# Fitting a helical minibinder to a cupin surface

The site on this cupin domain-containing protein from Gammaproteobacteria mixes exposed leucines with acidic side chains, small polar groups and glycine-rich turns. A binder has to cover the nonpolar patches without leaving their polar neighbours stripped of water and short of partners.

The target sequence is: RHAQAHPSQVVHERDHVGEQPGPHGGAGPTTAYPFFADAPALKFVLRKRVLHKGAGIGLHLHDKDEIYYIVSGRGLYALDGKQYNVAAGDALLTRPGSTHALQQTGEEPLVLLLAYTASK

The 94-residue starting minibinder is: SKKLRKKVEKNLKKIRKRFEKLMKKVKSKKKKKKARKKFKEFEEKSLKNVSEKIIERLERLIGTLDWLLQSKNPEKAASQLIGILEELNKMLSR

The two are predicted to dock like this:
Amino acid sequence: RHAQAHPSQVVHERDHVGEQPGPHGGAGPTTAYPFFADAPALKFVLRKRVLHKGAGIGLHLHDKDEIYYIVSGRGLYALDGKQYNVAAGDALLTRPGSTHALQQTGEEPLVLLLAYTASK
Amino acid sequence: SKKLRKKVEKNLKKIRKRFEKLMKKVKSKKKKKKARKKFKEFEEKSLKNVSEKIIERLERLIGTLDWLLQSKNPEKAASQLIGILEELNKMLSR
């Protein structure tokens, strides 16, 4: 098979990990896995994020569709001012123009995948 | 439409009331000035871009402001609102 200018790849999350504060003014600490962040022309973003005890993603607005999928743990999710308890297996859709925030709750870290369309 | 414009104006009035409530809790003069500038821009752009989509965004922002008004940290809430208004203003850009 001939190599492409933008090759297909496999990555291991242990090689794509960083410690970060809570995004959007949220409480930290968090662990982020920004898969394929440097891949050229990629149309989607996929990230894993761990919200450690007490951490959160602060309230913010997106101009794109964004999906969170809760892998494990529990949280309190705010969407347009309404609150939801979320747990493993929950999928959360934020449309452009909505605001959302996610606060880790419970004893275990809150682990999520998030996806949205890449920048214009 | 005249009906859509009336609804936009009504919702902006509700939003302004909540915005001013939050500003009363904020001590930083710099944050207040920035927030008011972004809010004025948002009001102007919303009235220029009357549509069902704008009405939906205004209704969501009412809920968001009610959430922000519950915050134990008004300075942080103001910073979050500034960011939200910046994004909304970009979405409404000419």

All structures and binding outcomes here are computed from modelled interfaces, and none is measured.

Binder helices 3 and 4 face the site. Each step makes substitutions in the binder and is compared with the parent sequence, meaning the best design up to that point.

## The amino terminus

The first step is K to S at position 2, where the helix 1 lysine has no lasting contact with the target. Once it is in the sequence, predicted affinity is about the same. The serine makes no steady contact either, which probably explains the indifference, and the lysine stays.

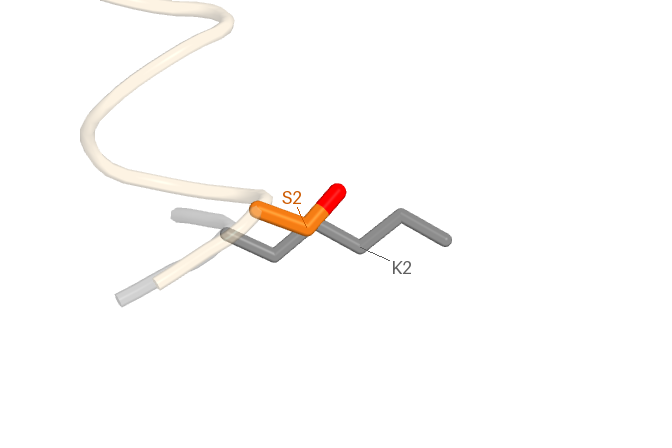
K to S at binder position 2, with the old side chain gray and the new one orange; target residues, blue in these close-ups, are too distant to appear. Each close-up shows one of several predicted models, with close polar atoms joined by dashes; the text follows the consensus of the predictions, so the two can differ.

## Around target L59 and L61

Next come W to N at position 67, L to M at position 68 and Q to M at position 80. Binder W67 lies against target L59, A78 and Q83, L68 also meets L59, and Q80 only grazes target H24, G58 and L59. Following these substitutions, the binder is predicted to bind far more weakly. It has no reliable pose and is dropped. Losing the large ring is a plausible cause, though the three effects cannot be separated.

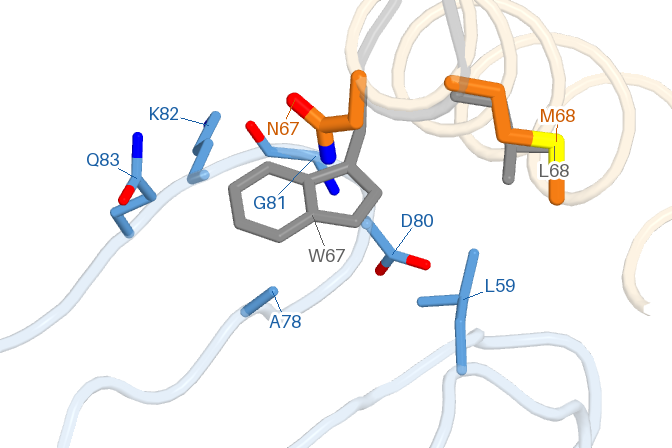
W to N at position 67 and L to M at position 68, overlaid on the parent pose near target L59, A78 and Q83.

The following step is W to Y at position 67 alone, replacing the helix 3 ring that covers target L59, A78 and Q83. Predicted binding strength is higher than for the parent sequence. Tyrosine keeps those contacts and adds target G81. Its narrower ring may fit better against the glycine loop while still shielding the leucine. This variant becomes the parent sequence.

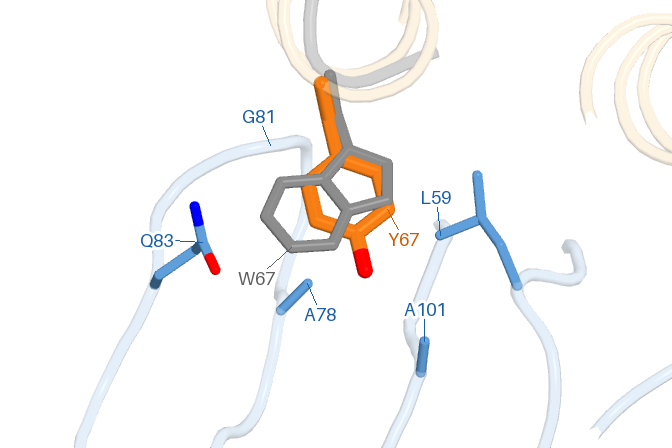
W to Y at position 67, with target L59, A78, G81 and Q83.

Y to D at position 67 is then combined with Q to L at position 70 and M to L at position 91. The tyrosine covers the patch just described, binder Q70 brushes target Q83, and M91 rests on target D63, P96 and G97. Once these are made, the modelled interaction is severely undermined, with no dependable pose. A short, charged aspartate seems ill suited to a largely nonpolar patch, but the other substitutions may contribute.

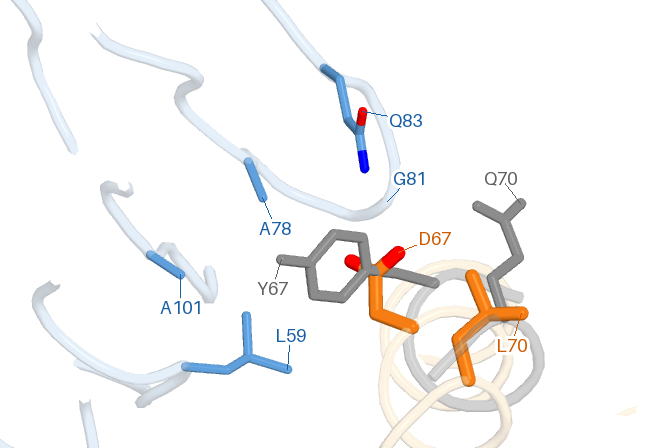
Y to D at position 67 and Q to L at position 70, near target L59, A78, G81 and Q83.

The binder is next altered by L to K at position 68, I to L at position 84 and E to R at position 87. Binder L68 touches target L59, and I84 sits against target L59, H60, L61 and T99. Binder E87 lies on target L61, close to the like charge of D63. The predicted grip is greatly loosened, and the placement becomes uncertain. Any benefit from reversing that charge may be outweighed by disturbed packing over the target leucines.

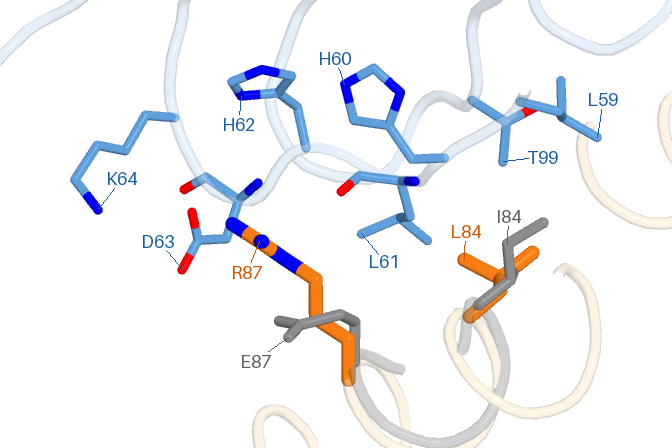
I to L at position 84 and E to R at position 87, overlaid on the parent pose near target L59, H60, L61, D63 and T99.

Y to L at position 67 replaces only the ring over target L59, A78, G81 and Q83. With this substitution, affinity is expected to be lower. Leucine still reaches target L59 and G81 but loses A78 and Q83. Hydrophobicity alone appears insufficient here, since both aromatic rings span more of the patch. The tyrosine stays.

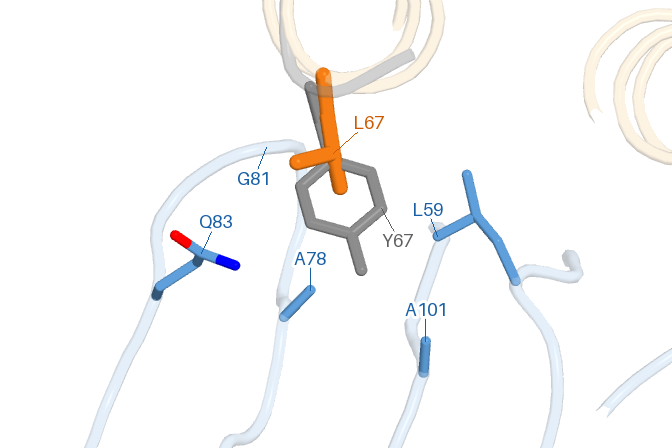
Y to L at position 67, with target L59, A78, G81 and Q83.

E to I at position 87 replaces the helix 4 glutamate that lies on target L61 near D63. The binder is predicted to bind about as strongly as before. Isoleucine keeps the L61 contact and removes the pairing of like charges, so that repulsion probably costs little. The substitution is not carried forward.

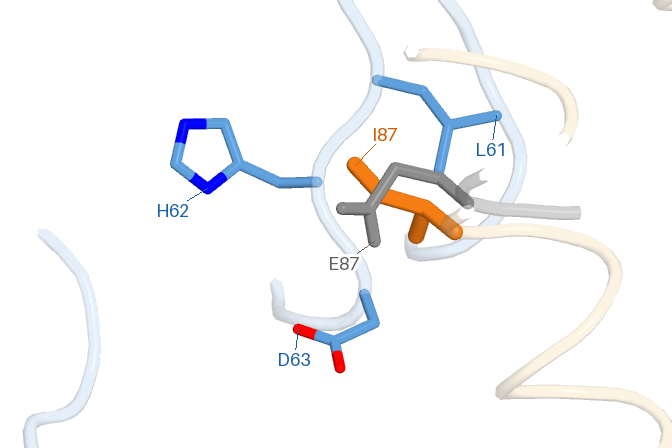
E to I at position 87, with target L61, H62 and D63.

## The backbone hydrogen bonds and helix 4

One step joins R to Y at position 60, L to F at position 68 and K to T at position 76. Binder R60 leans on target D80 and hydrogen-bonds to the backbone of P96. Binder L68 meets target L59, and K76 hydrogen-bonds to the backbone of target G25. Computed binding strength is far lower than for the parent sequence, and no pose is trustworthy. Two long hydrogen-bond donors go at once, and the new ring may crowd L59, so no single cause can be assigned.

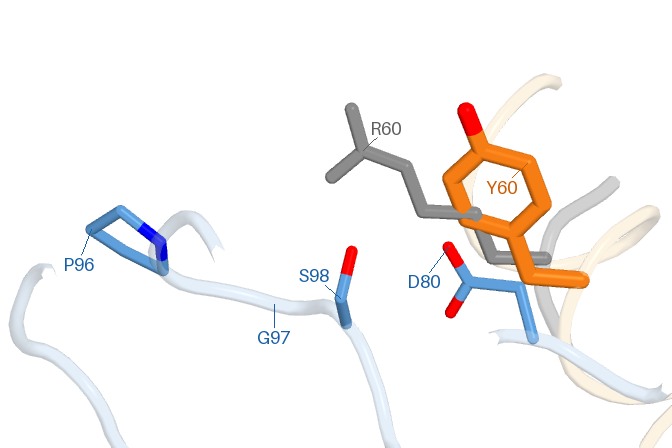
R to Y at position 60, with target D80, P96, G97 and S98.

Within helix 4, I to Q at position 84 accompanies E to D at position 87 and L to A at position 88. All three original residues touch target L61, and I84 also reaches target L59, H60 and T99. Once these are made, the predicted interaction is badly weakened and lacks a settled pose. The replacements are more polar or shorter, and together they probably strip L61 of its nonpolar cover.

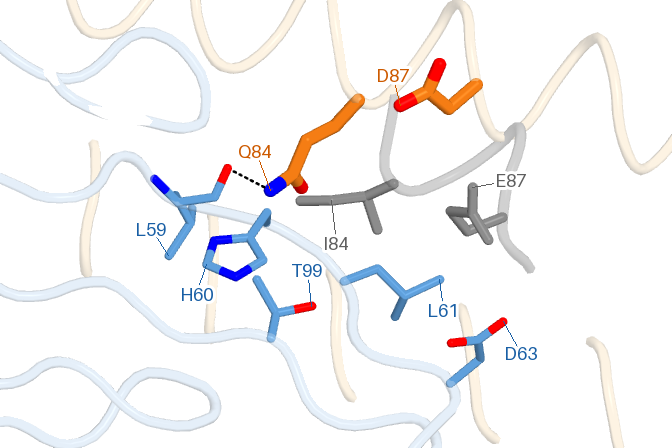
I to Q at position 84 and E to D at position 87, near target L59, H60, L61, D63 and T99.

The binder then takes R to L at position 60, Q to N at position 80 and E to F at position 87. The arginine engages target D80 and the P96 backbone, the glutamine skims target H24, G58 and L59, and the glutamate rests on target L61. Its modelled grip is much looser, with no reliable placement. Leucine cannot supply the arginine's side-chain hydrogen bond, which is one possible reason among the three substitutions.

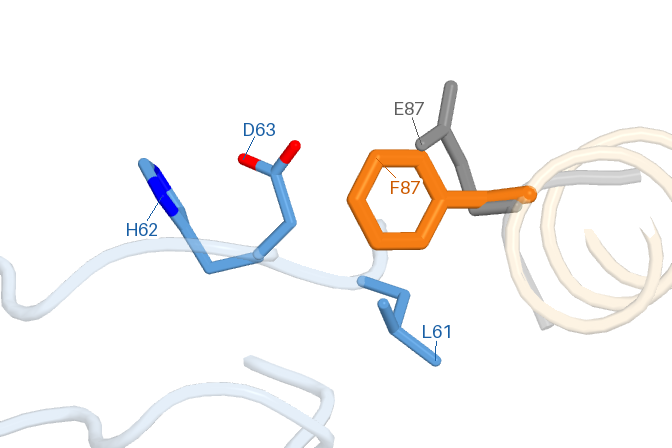
E to F at position 87, overlaid on the parent pose beside target L61, H62 and D63.

## The edge at target D63 and G97

M to W at position 91 replaces the methionine that rests on target D63, P96 and G97. With it in the sequence, predicted affinity is essentially unchanged. The tryptophan only grazes D63, but binder R57 now forms a salt bridge with D63 and lies against G97, and binder E87 is no longer close to D63. These gains may offset the lost methionine contacts. The parent sequence keeps M91.

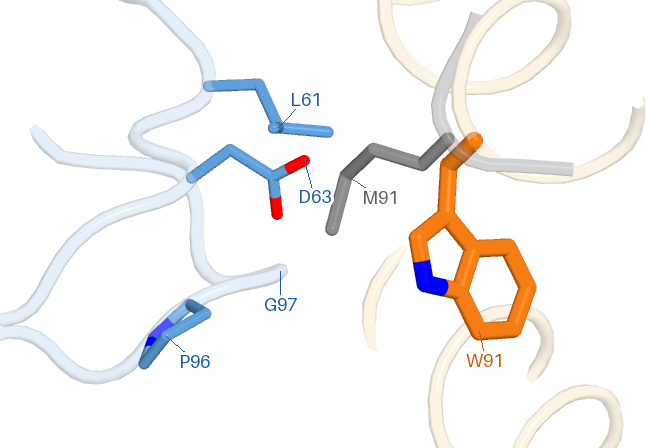
M to W at position 91, with target L61, D63, P96 and G97.

## Helix 3 and its neighbours

Y to N at position 67 comes with L to Y at position 68 and K to Y at position 76. The original residues supply the ring over target L59, A78, G81 and Q83, another contact with L59, and the hydrogen bond to target G25. Following these substitutions, predicted binding is far weaker and the pose is unresolved. Aromatic rings nearby do not seem to make up for what is removed, although each substitution's share is unknown.

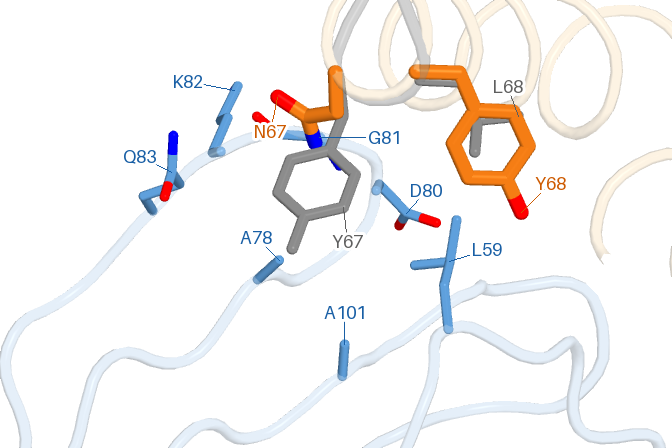
Y to N at position 67 and L to Y at position 68, overlaid on the parent pose near target L59, A78, G81 and Q83.

Another step combines K to Q at position 34, E to N at position 59 and Y to L at position 67. Binder K34 and E59 have no steady target contacts, while Y67 covers its usual patch. Predicted binding strength is lower than for the parent sequence. The new glutamine and asparagine stay clear of the target, and the leucine touches target L59, G81 and Q83 but misses A78. Since this leucine also lowers predicted affinity alone, it is the likely cause.

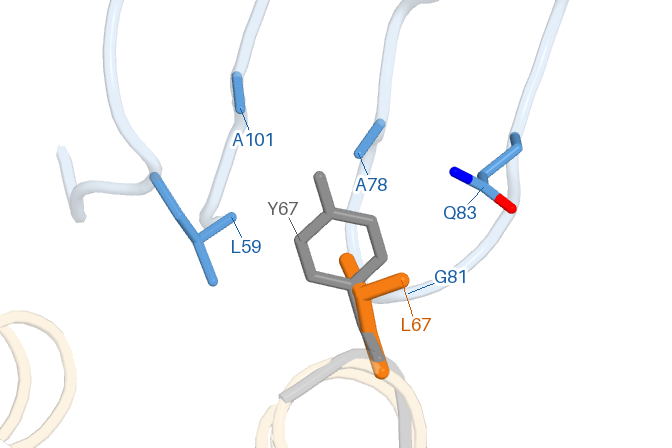
Y to L at position 67, beside target L59, A78, G81 and Q83.

R to Q at position 60 is tried with I to L at position 84 and L to P at position 88. Binder R60 contacts target D80 and P96, I84 spans target L59, H60, L61 and T99, and L88 meets L61. Once these are made, the computed interaction is severely undermined, leaving no credible pose. Proline lacks the backbone NH that a helix needs and may distort helix 4, but it is not tested separately.

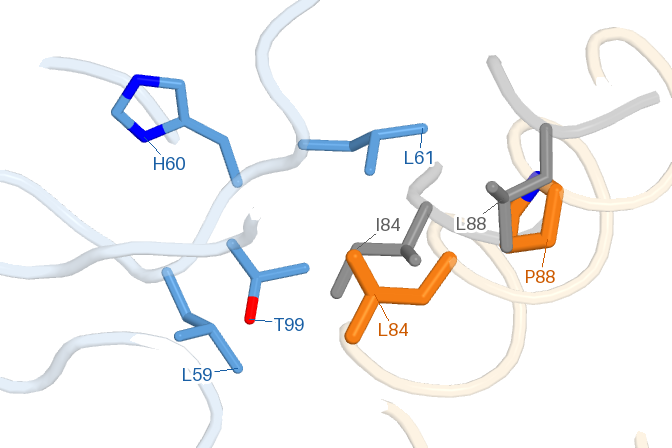
I to L at position 84 and L to P at position 88, with target L59, H60, L61 and T99.

Helix 3 is altered by G to T at position 63, Y to N at position 67 and Q to I at position 70. Binder G63 lightly touches target D80 and G81, Y67 covers the patch beside target L59, and Q70 brushes target Q83. The predicted grip loosens sharply, and the binder cannot be placed with confidence. Threonine may crowd the target loop while asparagine leaves the patch uncovered. The parent sequence stands.

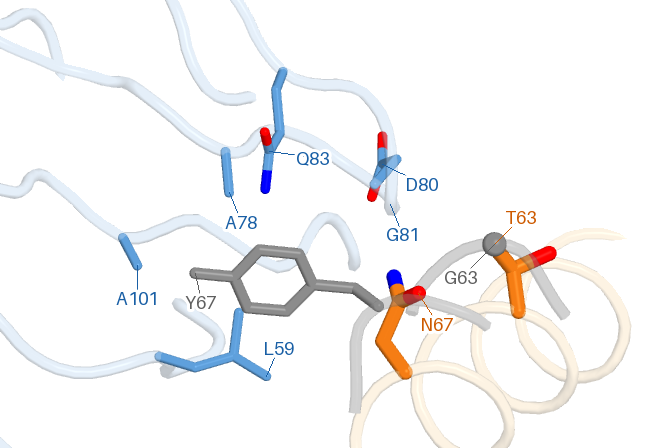
Y to N at position 67 and G to T at position 63, with target L59, A78, D80, G81 and Q83.

## Around target P96 and G97

M to N at position 91 again replaces the side chain on target D63, P96 and G97. Once it is in the sequence, predicted affinity is lower. Asparagine, like tryptophan, makes only a glancing contact with D63, but here no new contacts appear elsewhere. The uncompensated loss of packing probably accounts for the difference, and the methionine stays.

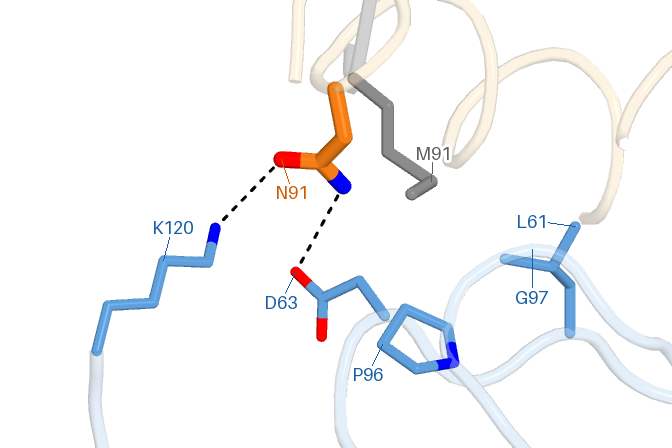
M to N at position 91, with target L61, D63, P96 and G97.

K to L at position 25 is combined with R to W at position 57 and E to V at position 87. Binder K25 and R57 have no steady target contacts in the parent sequence, and E87 lies on target L61 near D63. Following these substitutions, the binder is predicted to bind more strongly. Binder W57 settles against target G97, V87 keeps the L61 contact without the like charge, and L25 makes no lasting contact. Glycine leaves backbone exposed for a flat ring to cover, and isoleucine at position 87 makes little difference alone, so W57 is a plausible contributor. None of the three is isolated, however, and all are carried forward.

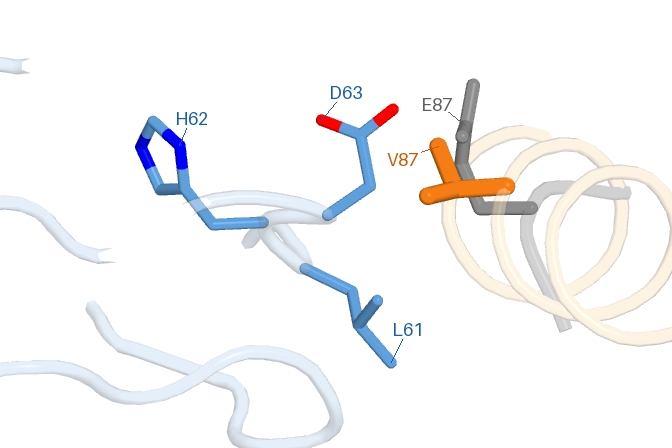
E to V at position 87, with target L61, H62 and D63.

## The whole interface

That variant is the best overall, with a confidently modelled interface and predicted binding far stronger than the start. It carries L25, W57, Y67 and V87.

Its sequence is: SKKLRKKVEKNLKKIRKRFEKLMKLVKSKKKKKKARKKFKEFEEKSLKNVSEKIIEWLERLIGTLDYLLQSKNPEKAASQLIGILEVLNKMLSR

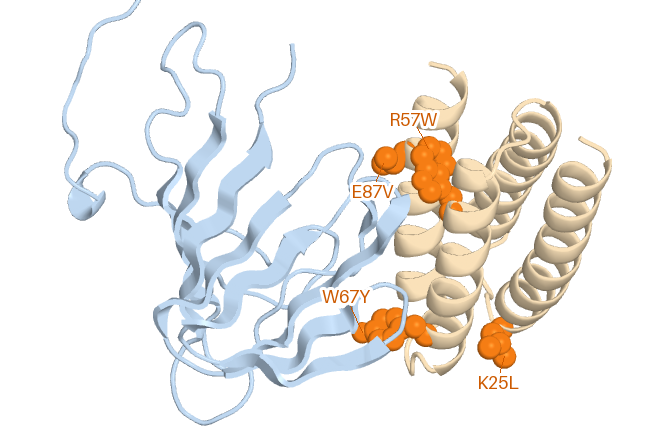
The final complex, with the target pale blue, the binder pale orange and the side chains that differ from the start as orange spheres.

The predictions favor an aromatic ring at binder position 67, with tyrosine ahead of both tryptophan and leucine, spanning target L59, A78, G81 and Q83. They favor keeping nonpolar L68, I84 and L88 over target L59 and L61, along with the hydrogen bonds from binder R60 and K76 to the backbone of target P96 and G25. Support for those five comes only from combined substitutions. Binder T64 hydrogen-bonds to target T99 and is never varied.

At the edge, the models accept a branched nonpolar residue at position 87 and favor methionine over asparagine at position 91, with tryptophan about level with methionine. Tryptophan at position 57 adds cover for target G97, though its separate value is unknown. The predictions argue against a smaller, nonaromatic side chain at position 67, against losing the packing at position 91 with nothing in return, and against replacing several core contacts at once, especially with short polar residues or proline.